# Reshaping a minibinder for a bacteriocin immunity protein

Our starting design was an 82-residue minibinder that laid two helices against a bacteriocin immunity protein from Enterococcaceae. None of these binders was made or tested; their structures and binding outcomes are all predictions.

The target sequence: MLDQRERSAQKIIHDLFNDLEKSKDSSFKDIQDVLMKVYQKLDDPKIEQAPLVNRLVNYISFTAITKKLKFSSMQNEWIMELSTIGRKAGLNGVYRSDYGDKNQF

The starting binder: GKKTLEELEEEEKKLKKGRKNSKIIISIIKELLEEAKNDPEDLKEQFPFYAKQMYLQPQQIKFSEKELKKIKEEIKKAKEEQ

A model of the two together, with the target as the first chain:
């Protein structure tokens, strides 16, 4: 029984993307674009998952805070789950991301 | 591998930007918390997220400052080797 694989980053990203899509709120467009790019990159077994997910969470957090976007309680819970996965990369992965830059994905 | 001067300077630029962005996040969250005083339901929904960022961002600033000290020394040495 794979305990941590049942909460895979790809599944969480998929759920977050679809829930944001339901709102039809274009203010989330940049976040949805990055979610899709990371979702696709996680199909590649050569990519280290934790650093990529850590950069994703930093992008989402910076973008939402600077644009004053608000997530639902469920969306925030999913973002915190992604943060837990990404923190396995340690603080080194965090400082190398360009917060708010879609092109790093 | 040994990094070039150009690679070191790019890393320094990214570290400075990351530190600046962490400071911006803290400043905006303080503003958001002040605004939320007038909207308790919004505060209840958002507070776990804001609190987590207020915990993490100072640690990221401290780390960035430590790494900036190291990379500035590496840049100084690389320029002396030219």
């Amino acid at each position: 029984m794979l305990d941590q694989r049942e909460r895979s980053a790809q599944k969480i990203i998929h759920d977050l993307f679809n829930d944001l899509e339901k709102s039809k709120d274009s203010s989330f467009k940049d976040i949805q674009d990055v979610l899709m790019k990371v979702y696709q990159k996680l199909d590649d077994p050569k990519i280290e998952q934790a650093p990529l997910v850590n950069r994703l969470v930093n992008y989402i957090s910076f973008t939402a805070i600077t644009k004053k976007l608000k997530f639902s309680s469920m969306q925030n819970e999913w973002i915190m789950e992604l943060s837990t996965i990404g923190r396995k990369a340690g603080l080194n992965g965090v400082y190398r991301s360009d917060y708010g830059d879609k092109n790093q994905f | 591998g040994k990094k070039t001067l150009e690679e070191l300077e790019e890393e320094e630029k990214k570290l400075k930007k990351g530190r600046k962005n962490s400071k911006i996040i803290i400043s905006i969250i303080k503003e958001l918390l002040e605004e939320a005083k007038n909207d308790p339901e919004d505060l209840k929904e958002q507070f776990p997220f804001y609190a987590k960022q207020m915990y993490l961002q100072p640690q990221q600033i401290k780390f960035s400052e430590k790494e900036l000290k190291k990379i500035k020394e590496e840049i100084k040495k690389a320029k002396e080797e030219q």

Along the binder's first helix, Asn21, Ile25, Ile28 and Ile29 covered a target patch formed by Phe62, Ile65, Thr66 and Tyr99, while binder Glu31 and Glu35 paired with target Lys68. On the second helix, Asp42 formed a salt bridge with target Lys70, and Gln46 hydrogen-bonded to the backbone of target Phe71. Further along that helix, Phe49 rested against the target's Ser61, Ile65 and Asn76, and Phe63 against its Leu91, Asn92 and Tyr95.

At each step, a script made one or two swaps in the best design so far, which we will call the incumbent.

## Step 1: Q46N/K52A

The model suggested that Q46N/K52A left affinity lower than before. The binder's shorter Asn46 kept the hydrogen bond to target Phe71 and added one to target Asn76, but stopped packing against target Lys70. Binder Ala52 settled against target Met80, while binder Glu31 lost its salt bridge. The swaps came together, so we cannot divide the blame.

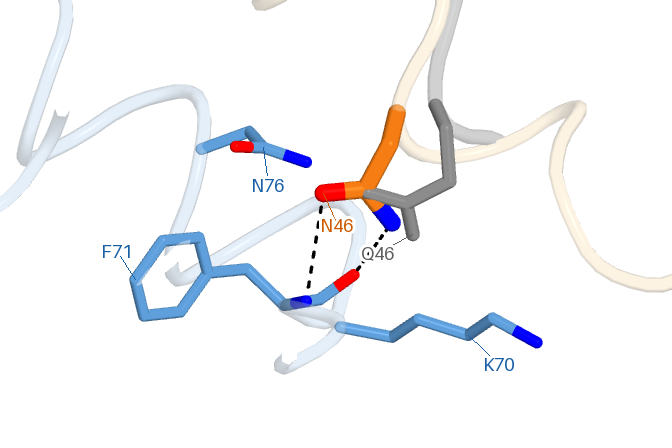
Q46N, with the old side chain in gray, the new one in orange, and target Lys70, Phe71 and Asn76 in blue. Only one of the repeated predictions is pictured each time, with dashes for its possible hydrogen bonds; the text follows the consensus of the predictions, so the two can differ.

## Step 2: I28P/Y50Q

I28P/Y50Q likely made a far looser binder than the incumbent. Binder Ile28 had leaned on target Ile65 and Thr66, and binder Tyr50 had grazed target Lys70; the variant could not be placed reliably at all. Proline lacks the backbone NH that a helix uses for hydrogen bonding, so it may have disrupted the first helix, though losing the tyrosine could also have mattered.

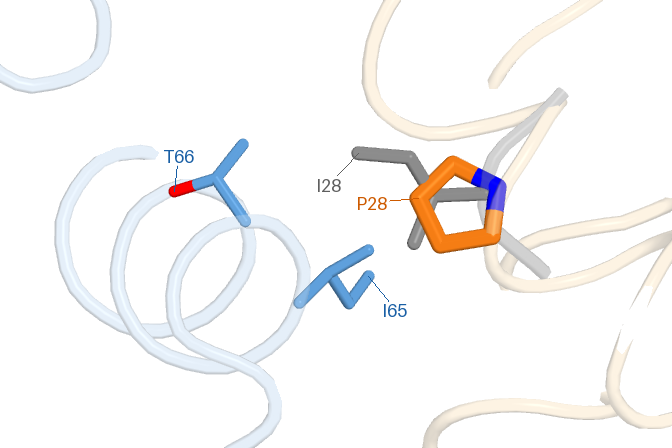
I28P laid onto the earlier design's pose, beside target Ile65 and Thr66.

## Step 3: F47G/Q53N

Next came F47G/Q53N, predicted to give a better binder than the incumbent. Binder position 47 had no lasting contact with the target either way, and Asn53 only brushed target Ser61, where Gln53 had made a hydrogen bond. Binder Phe49 gained packing against target Phe71, so the second helix perhaps settled differently, but the contacts offered no clear explanation. Both swaps were carried forward.

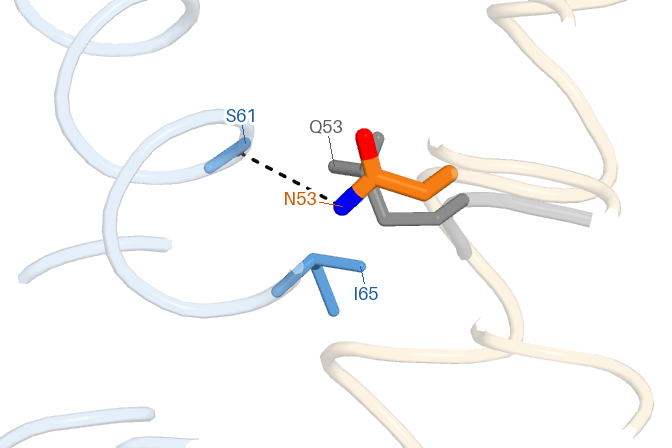
Q53N beside target Ser61 and Ile65.

## Step 4: Q46T

In terms of predicted binding, Q46T was a setback. In the new incumbent, binder Gln46 lay against target Lys70 and hydrogen-bonded to the target's Asn76 and Phe71 backbone. Threonine kept the packing and lost the hydrogen bonds, probably because its short, branched side chain could not reach as far as glutamine's amide.

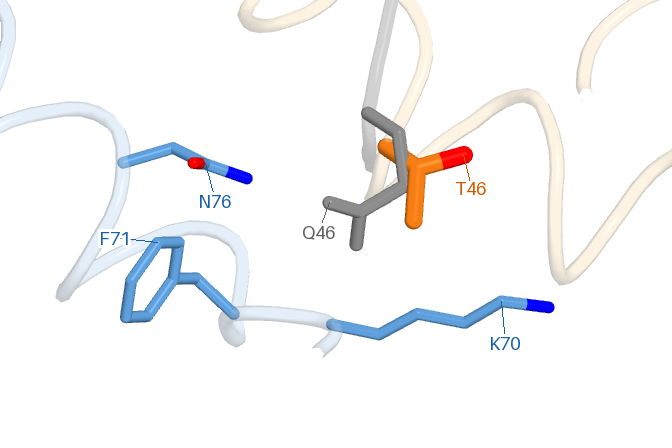
Q46T beside target Lys70, Phe71 and Asn76.

## Step 5: L32Y/F63V

Under L32Y/F63V, the interface was expected to weaken. Binder position 32 traded a glancing contact with target Ile65 for one with target Lys70, and binder Val63 packed against target Leu91 and Tyr95. The visible losses lay elsewhere: binder Gln46 let go of target Asn76, and binder Phe49 of target Ile79.

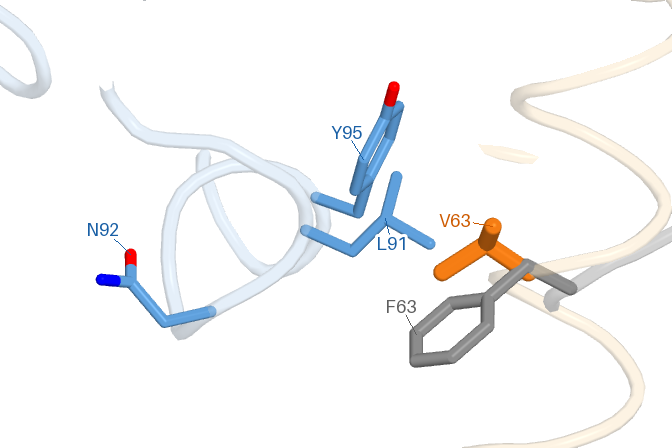
F63V beside target Leu91, Asn92 and Tyr95.

## Step 6: K52Y

With K52Y, computed binding came out about equal to the incumbent's. Binder Lys52 had rested on target Met80, close to the like charge of target Arg87. Tyrosine removed that repulsion, kept the packing, and both touched and hydrogen-bonded to target Ser83. Attractive as those contacts looked, they brought no clear gain, and the lysine stayed.

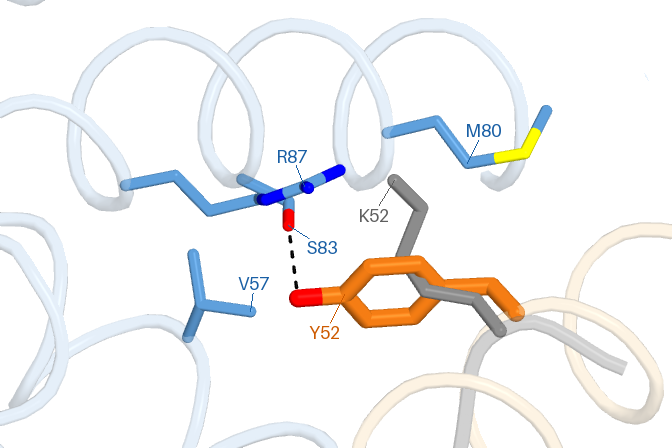
K52Y among target Val57, Met80, Ser83 and Arg87.

## Step 7: Y50E

The model suggested that Y50E left affinity far lower than before. Binder Tyr50 had only grazed target Lys70, and glutamate held no lasting contact. One helical turn away, binder Gln46 lost its hydrogen bond to target Asn76. So large a cost for so light a contact suggests that the tyrosine helped hold its neighbours in place.

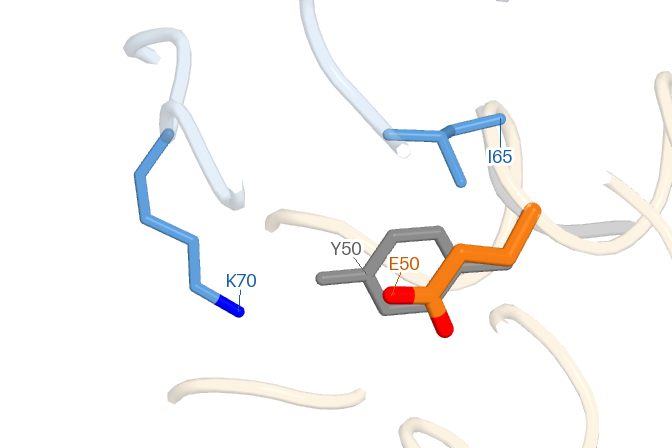
Y50E near target Ile65 and Lys70.

## Step 8: L15Y/I24L

L15Y/I24L gave a binder predicted to be on par with the incumbent. Binder Leu24 skimmed target Phe62 and Thr66 just as isoleucine had, while binder Tyr15 exchanged packing against target Tyr95 for a light touch on target Ser97. A salt bridge to target Lys68 returned and one to target Asp98 vanished, perhaps balancing out. Neither swap was kept.

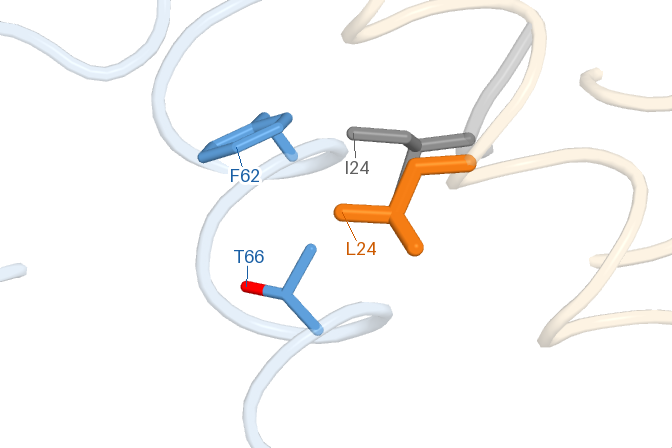
I24L beside target Phe62 and Thr66.

## Step 9: L15I/L32M

For modelled binding, L15I/L32M was a move backward. Both swaps were conservative: binder Ile15 still met target Tyr95, and binder Met32 made only faint contacts. Yet binder Phe49 lost its packing against target Phe71 and Ile79, so small changes of shape on one helix may have unsettled the other.

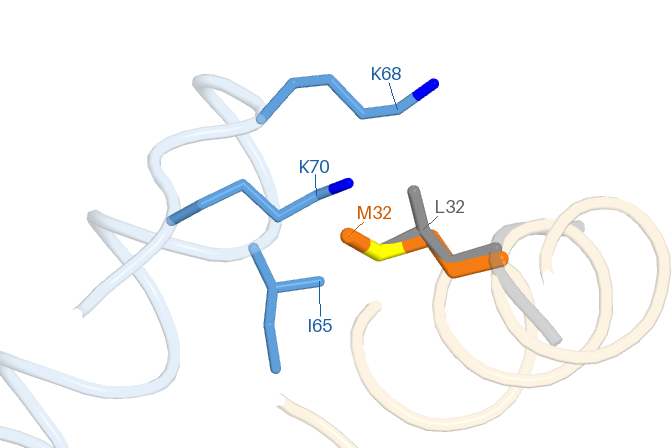
L32M near target Ile65, Lys68 and Lys70.

## Step 10: S22Y/Q46A

Under S22Y/Q46A, the interface was predicted to become much weaker. No trustworthy arrangement of the complex emerged, leaving us only the old contacts to reason from. Alanine could not supply the side-chain hydrogen bonds of binder Gln46, and tyrosine may have been too bulky where binder Ser22 had sat beside target Tyr99.

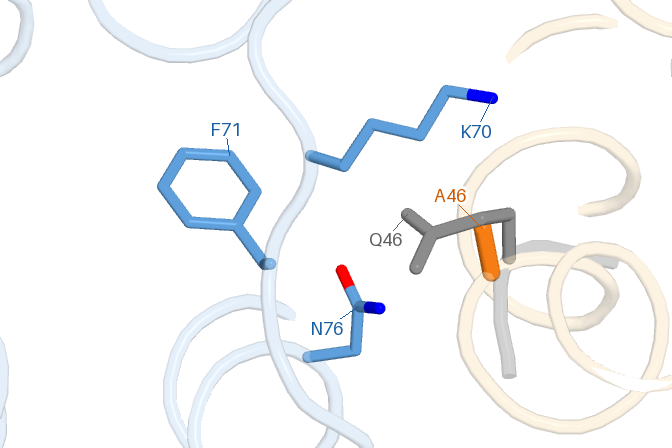
Q46A with target Lys70, Phe71 and Asn76.

## Step 11: S22V/Q46F

With S22V/Q46F, predicted binding came out far weaker than the incumbent's, and the binder's placement was again uncertain. Phenylalanine put a large nonpolar ring where binder Gln46 had served polar partners. Valine, a modest helix former, may have added a cost at binder position 22.

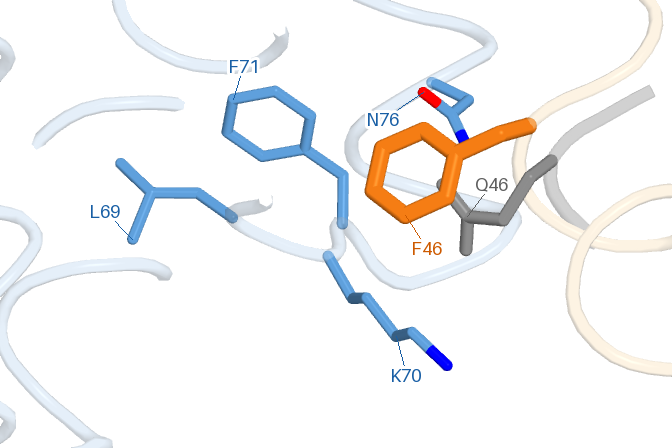
Q46F with target Leu69, Lys70, Phe71 and Asn76.

## Step 12: Q46F/S64W

The model suggested that Q46F/S64W left affinity much lower, with no dependable pose to inspect. Binder Ser64 had only brushed target Tyr95, and tryptophan may have crowded that spot. Still, this variant and the previous two all lacked binder Gln46, which made its loss the common suspect.

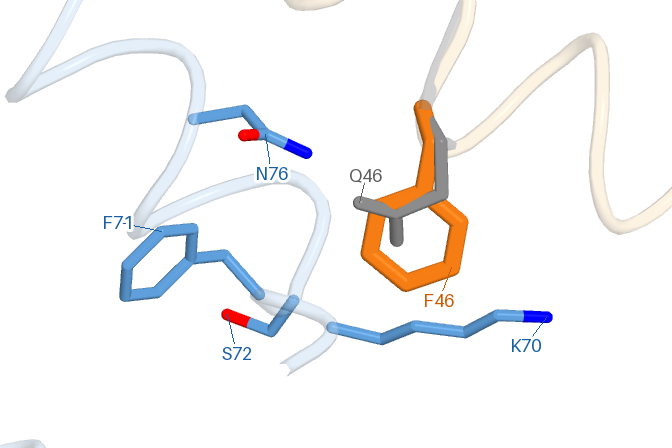
Q46F with target Lys70, Phe71, Ser72 and Asn76.

## Step 13: I29W/K52D

I29W/K52D was predicted to make a far looser binder. Binder Asp52 looked well suited, forming a salt bridge with target Arg87 and a hydrogen bond with target Ser83. But binder Trp29 hardly met target Ile65, against which isoleucine had packed. A poor fit of the large ring plausibly outweighed the new charge pair, although neither swap was tried alone.

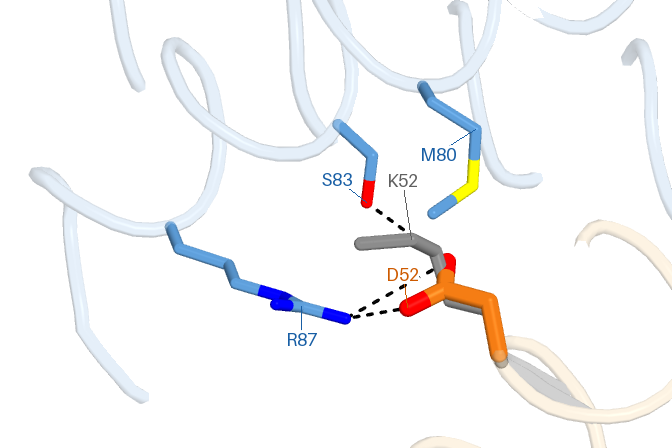
K52D beside target Met80, Ser83 and Arg87.

## Step 14: Y50F/Q59H

Then came Y50F/Q59H, modelled as a much poorer binder than the incumbent. Binder position 59 had no stable target contact before or after. Binder Phe50 lost the light touch on target Lys70 and, as with Y50E, the hydrogen bond from binder Gln46 to target Asn76 disappeared. That parallel points toward the tyrosine's hydroxyl, without clearing Q59H.

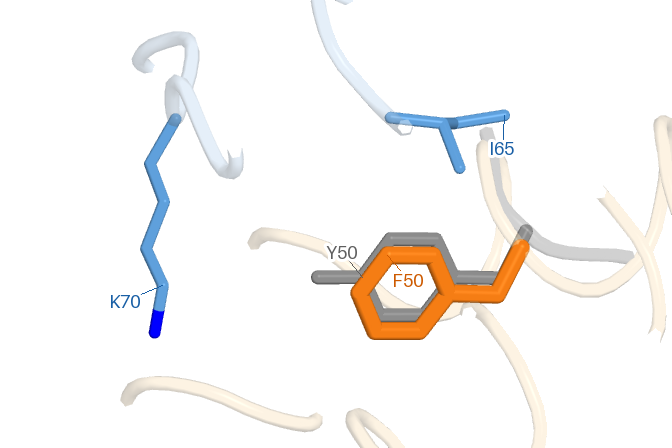
Y50F near target Ile65 and Lys70.

## Step 15: Y55R

In terms of computed binding, Y55R was neither a gain nor a loss. Binder Tyr55 had just reached target Arg87, and the new arginine made no lasting contact. This position seemed peripheral, and the incumbent stood.

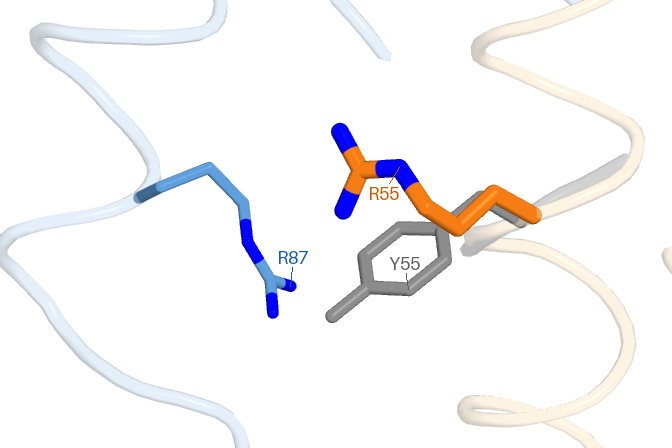
Y55R near target Arg87.

## Step 16: S22T/I28A

Under S22T/I28A, the modelled interface became weaker. Binder Thr22 grazed target Tyr99 as serine had. Binder Ala28, however, kept only a trace of isoleucine's contact with target Ile65 and none with target Thr66. A lone methyl group was probably too small for this patch, though S22T may have contributed.

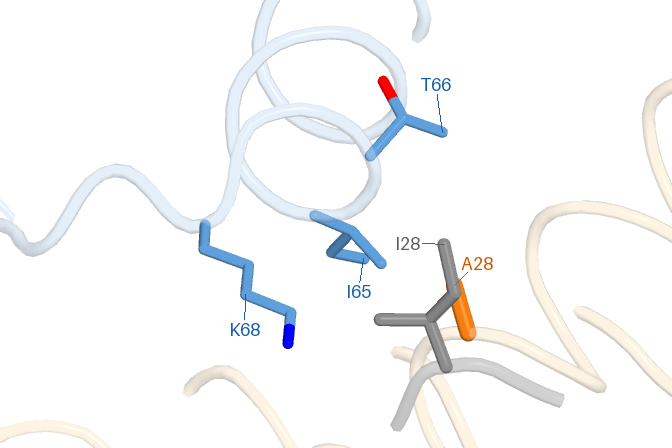
I28A near target Ile65, Thr66 and Lys68.

## Step 17: I28T/K52Y

With I28T/K52Y, predicted binding came out stronger than the incumbent's. Binder Tyr52 again packed against target Met80 and Ser83 and hydrogen-bonded to the serine. Binder Thr28, branched like isoleucine, held on to target Ile65 while releasing target Thr66. Since K52Y alone had been neutral, I28T appeared to make the difference, at least alongside the tyrosine, though the contacts did not show why. Both swaps entered the incumbent.

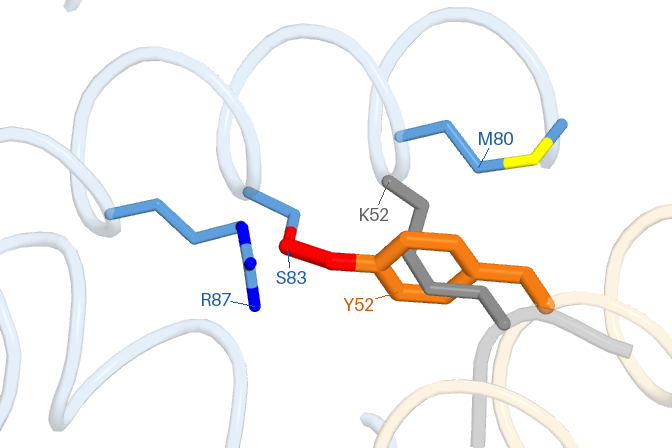
K52Y beside target Met80, Ser83 and Arg87.

## Step 18: E41K

The model suggested that E41K left affinity higher than before. Neither side chain at binder position 41 held a contact with the target. Elsewhere, target Arg96 gained packing from binder Leu15 and a salt bridge from binder Glu67, while binder Lys17 lost its salt bridge to target Asp98. The charge reversal presumably acted indirectly, and it was kept.

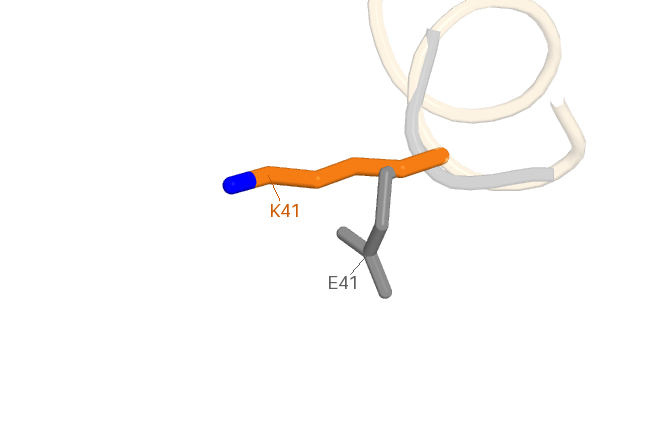
E41K, with no target residue close enough to be drawn.

## Step 19: K17D/F63N

K17D/F63N was predicted to make the binder neither tighter nor looser. Binder Asp17 stayed against target Asp98 despite their like charges, and binder Asn63 met target Leu91 and Tyr95 as phenylalanine had. That preserved packing may explain the tolerance. The incumbent was retained.

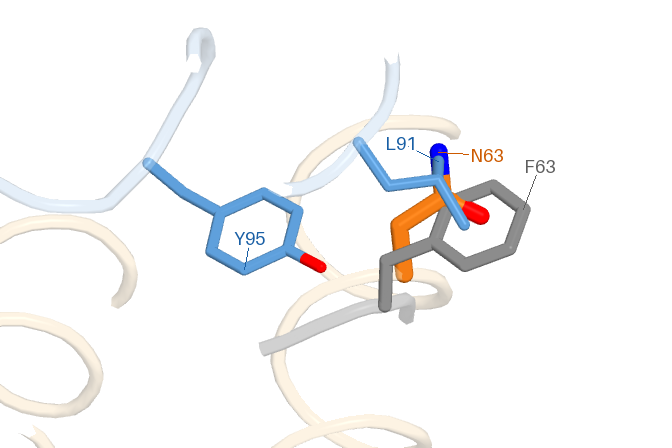
F63N beside target Leu91 and Tyr95.

## The resulting design: I28T/E41K/F47G/K52Y/Q53N

The best design overall combined the swaps from steps 3, 17 and 18. It was predicted to bind far better than the start, and its interface was modelled with confidence.

Its sequence: GKKTLEELEEEEKKLKKGRKNSKIIISTIKELLEEAKNDPKDLKEQGPFYAYNMYLQPQQIKFSEKELKKIKEEIKKAKEEQ

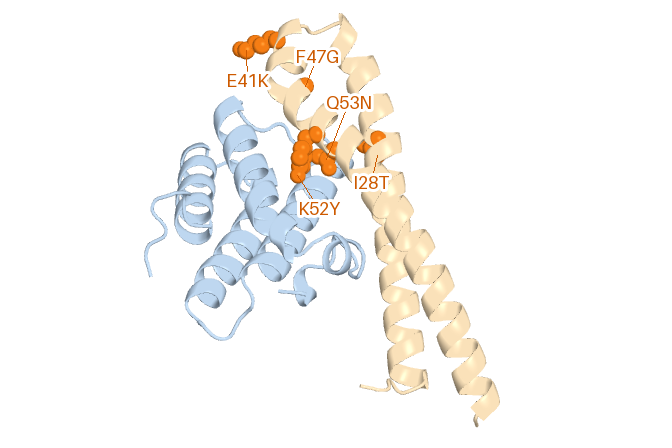
The whole final complex, with the target in pale blue, the binder in pale orange, and side chains that differ from the start as orange spheres.

## What this target wants from a binder

So what did the predictions favor? On the second helix, they favored glutamine at binder position 46, long enough to lie along target Lys70 while its amide reached the target's Asn76 and Phe71 backbone. They also favored binder Tyr50, which hydrogen-bonded to target Lys70 in the final complex. Every variant that replaced either residue fared worse. Nearby, binder Phe49, never itself swapped, covered target Ser61, Ile65 and Asn76, and binder Tyr52 suited target Met80 and Ser83, though it brought no gain alone.

On the first helix, the favored design covered target Phe62, Ile65 and Tyr99 with Asn21 and the compact, branched side chains of Ile24, Ile25, Thr28 and Ile29. Around that core, binder acids met the target's positive charges: Glu35 with Lys68, Asp42 with Lys70, and Glu11 and Glu67 with Arg96. Lysine at binder position 41 and the F47G/Q53N pair also helped, with little direct contact, while binder positions 24 and 55 tolerated the swaps tried.

Besides replacing Gln46 or Tyr50, the predictions argued against proline or alanine at binder position 28, tryptophan at 29, and the larger residues tried at 22 and 32, although all of those warnings came from paired swaps. And an added hydrogen bond or salt bridge was no guarantee of better predicted binding.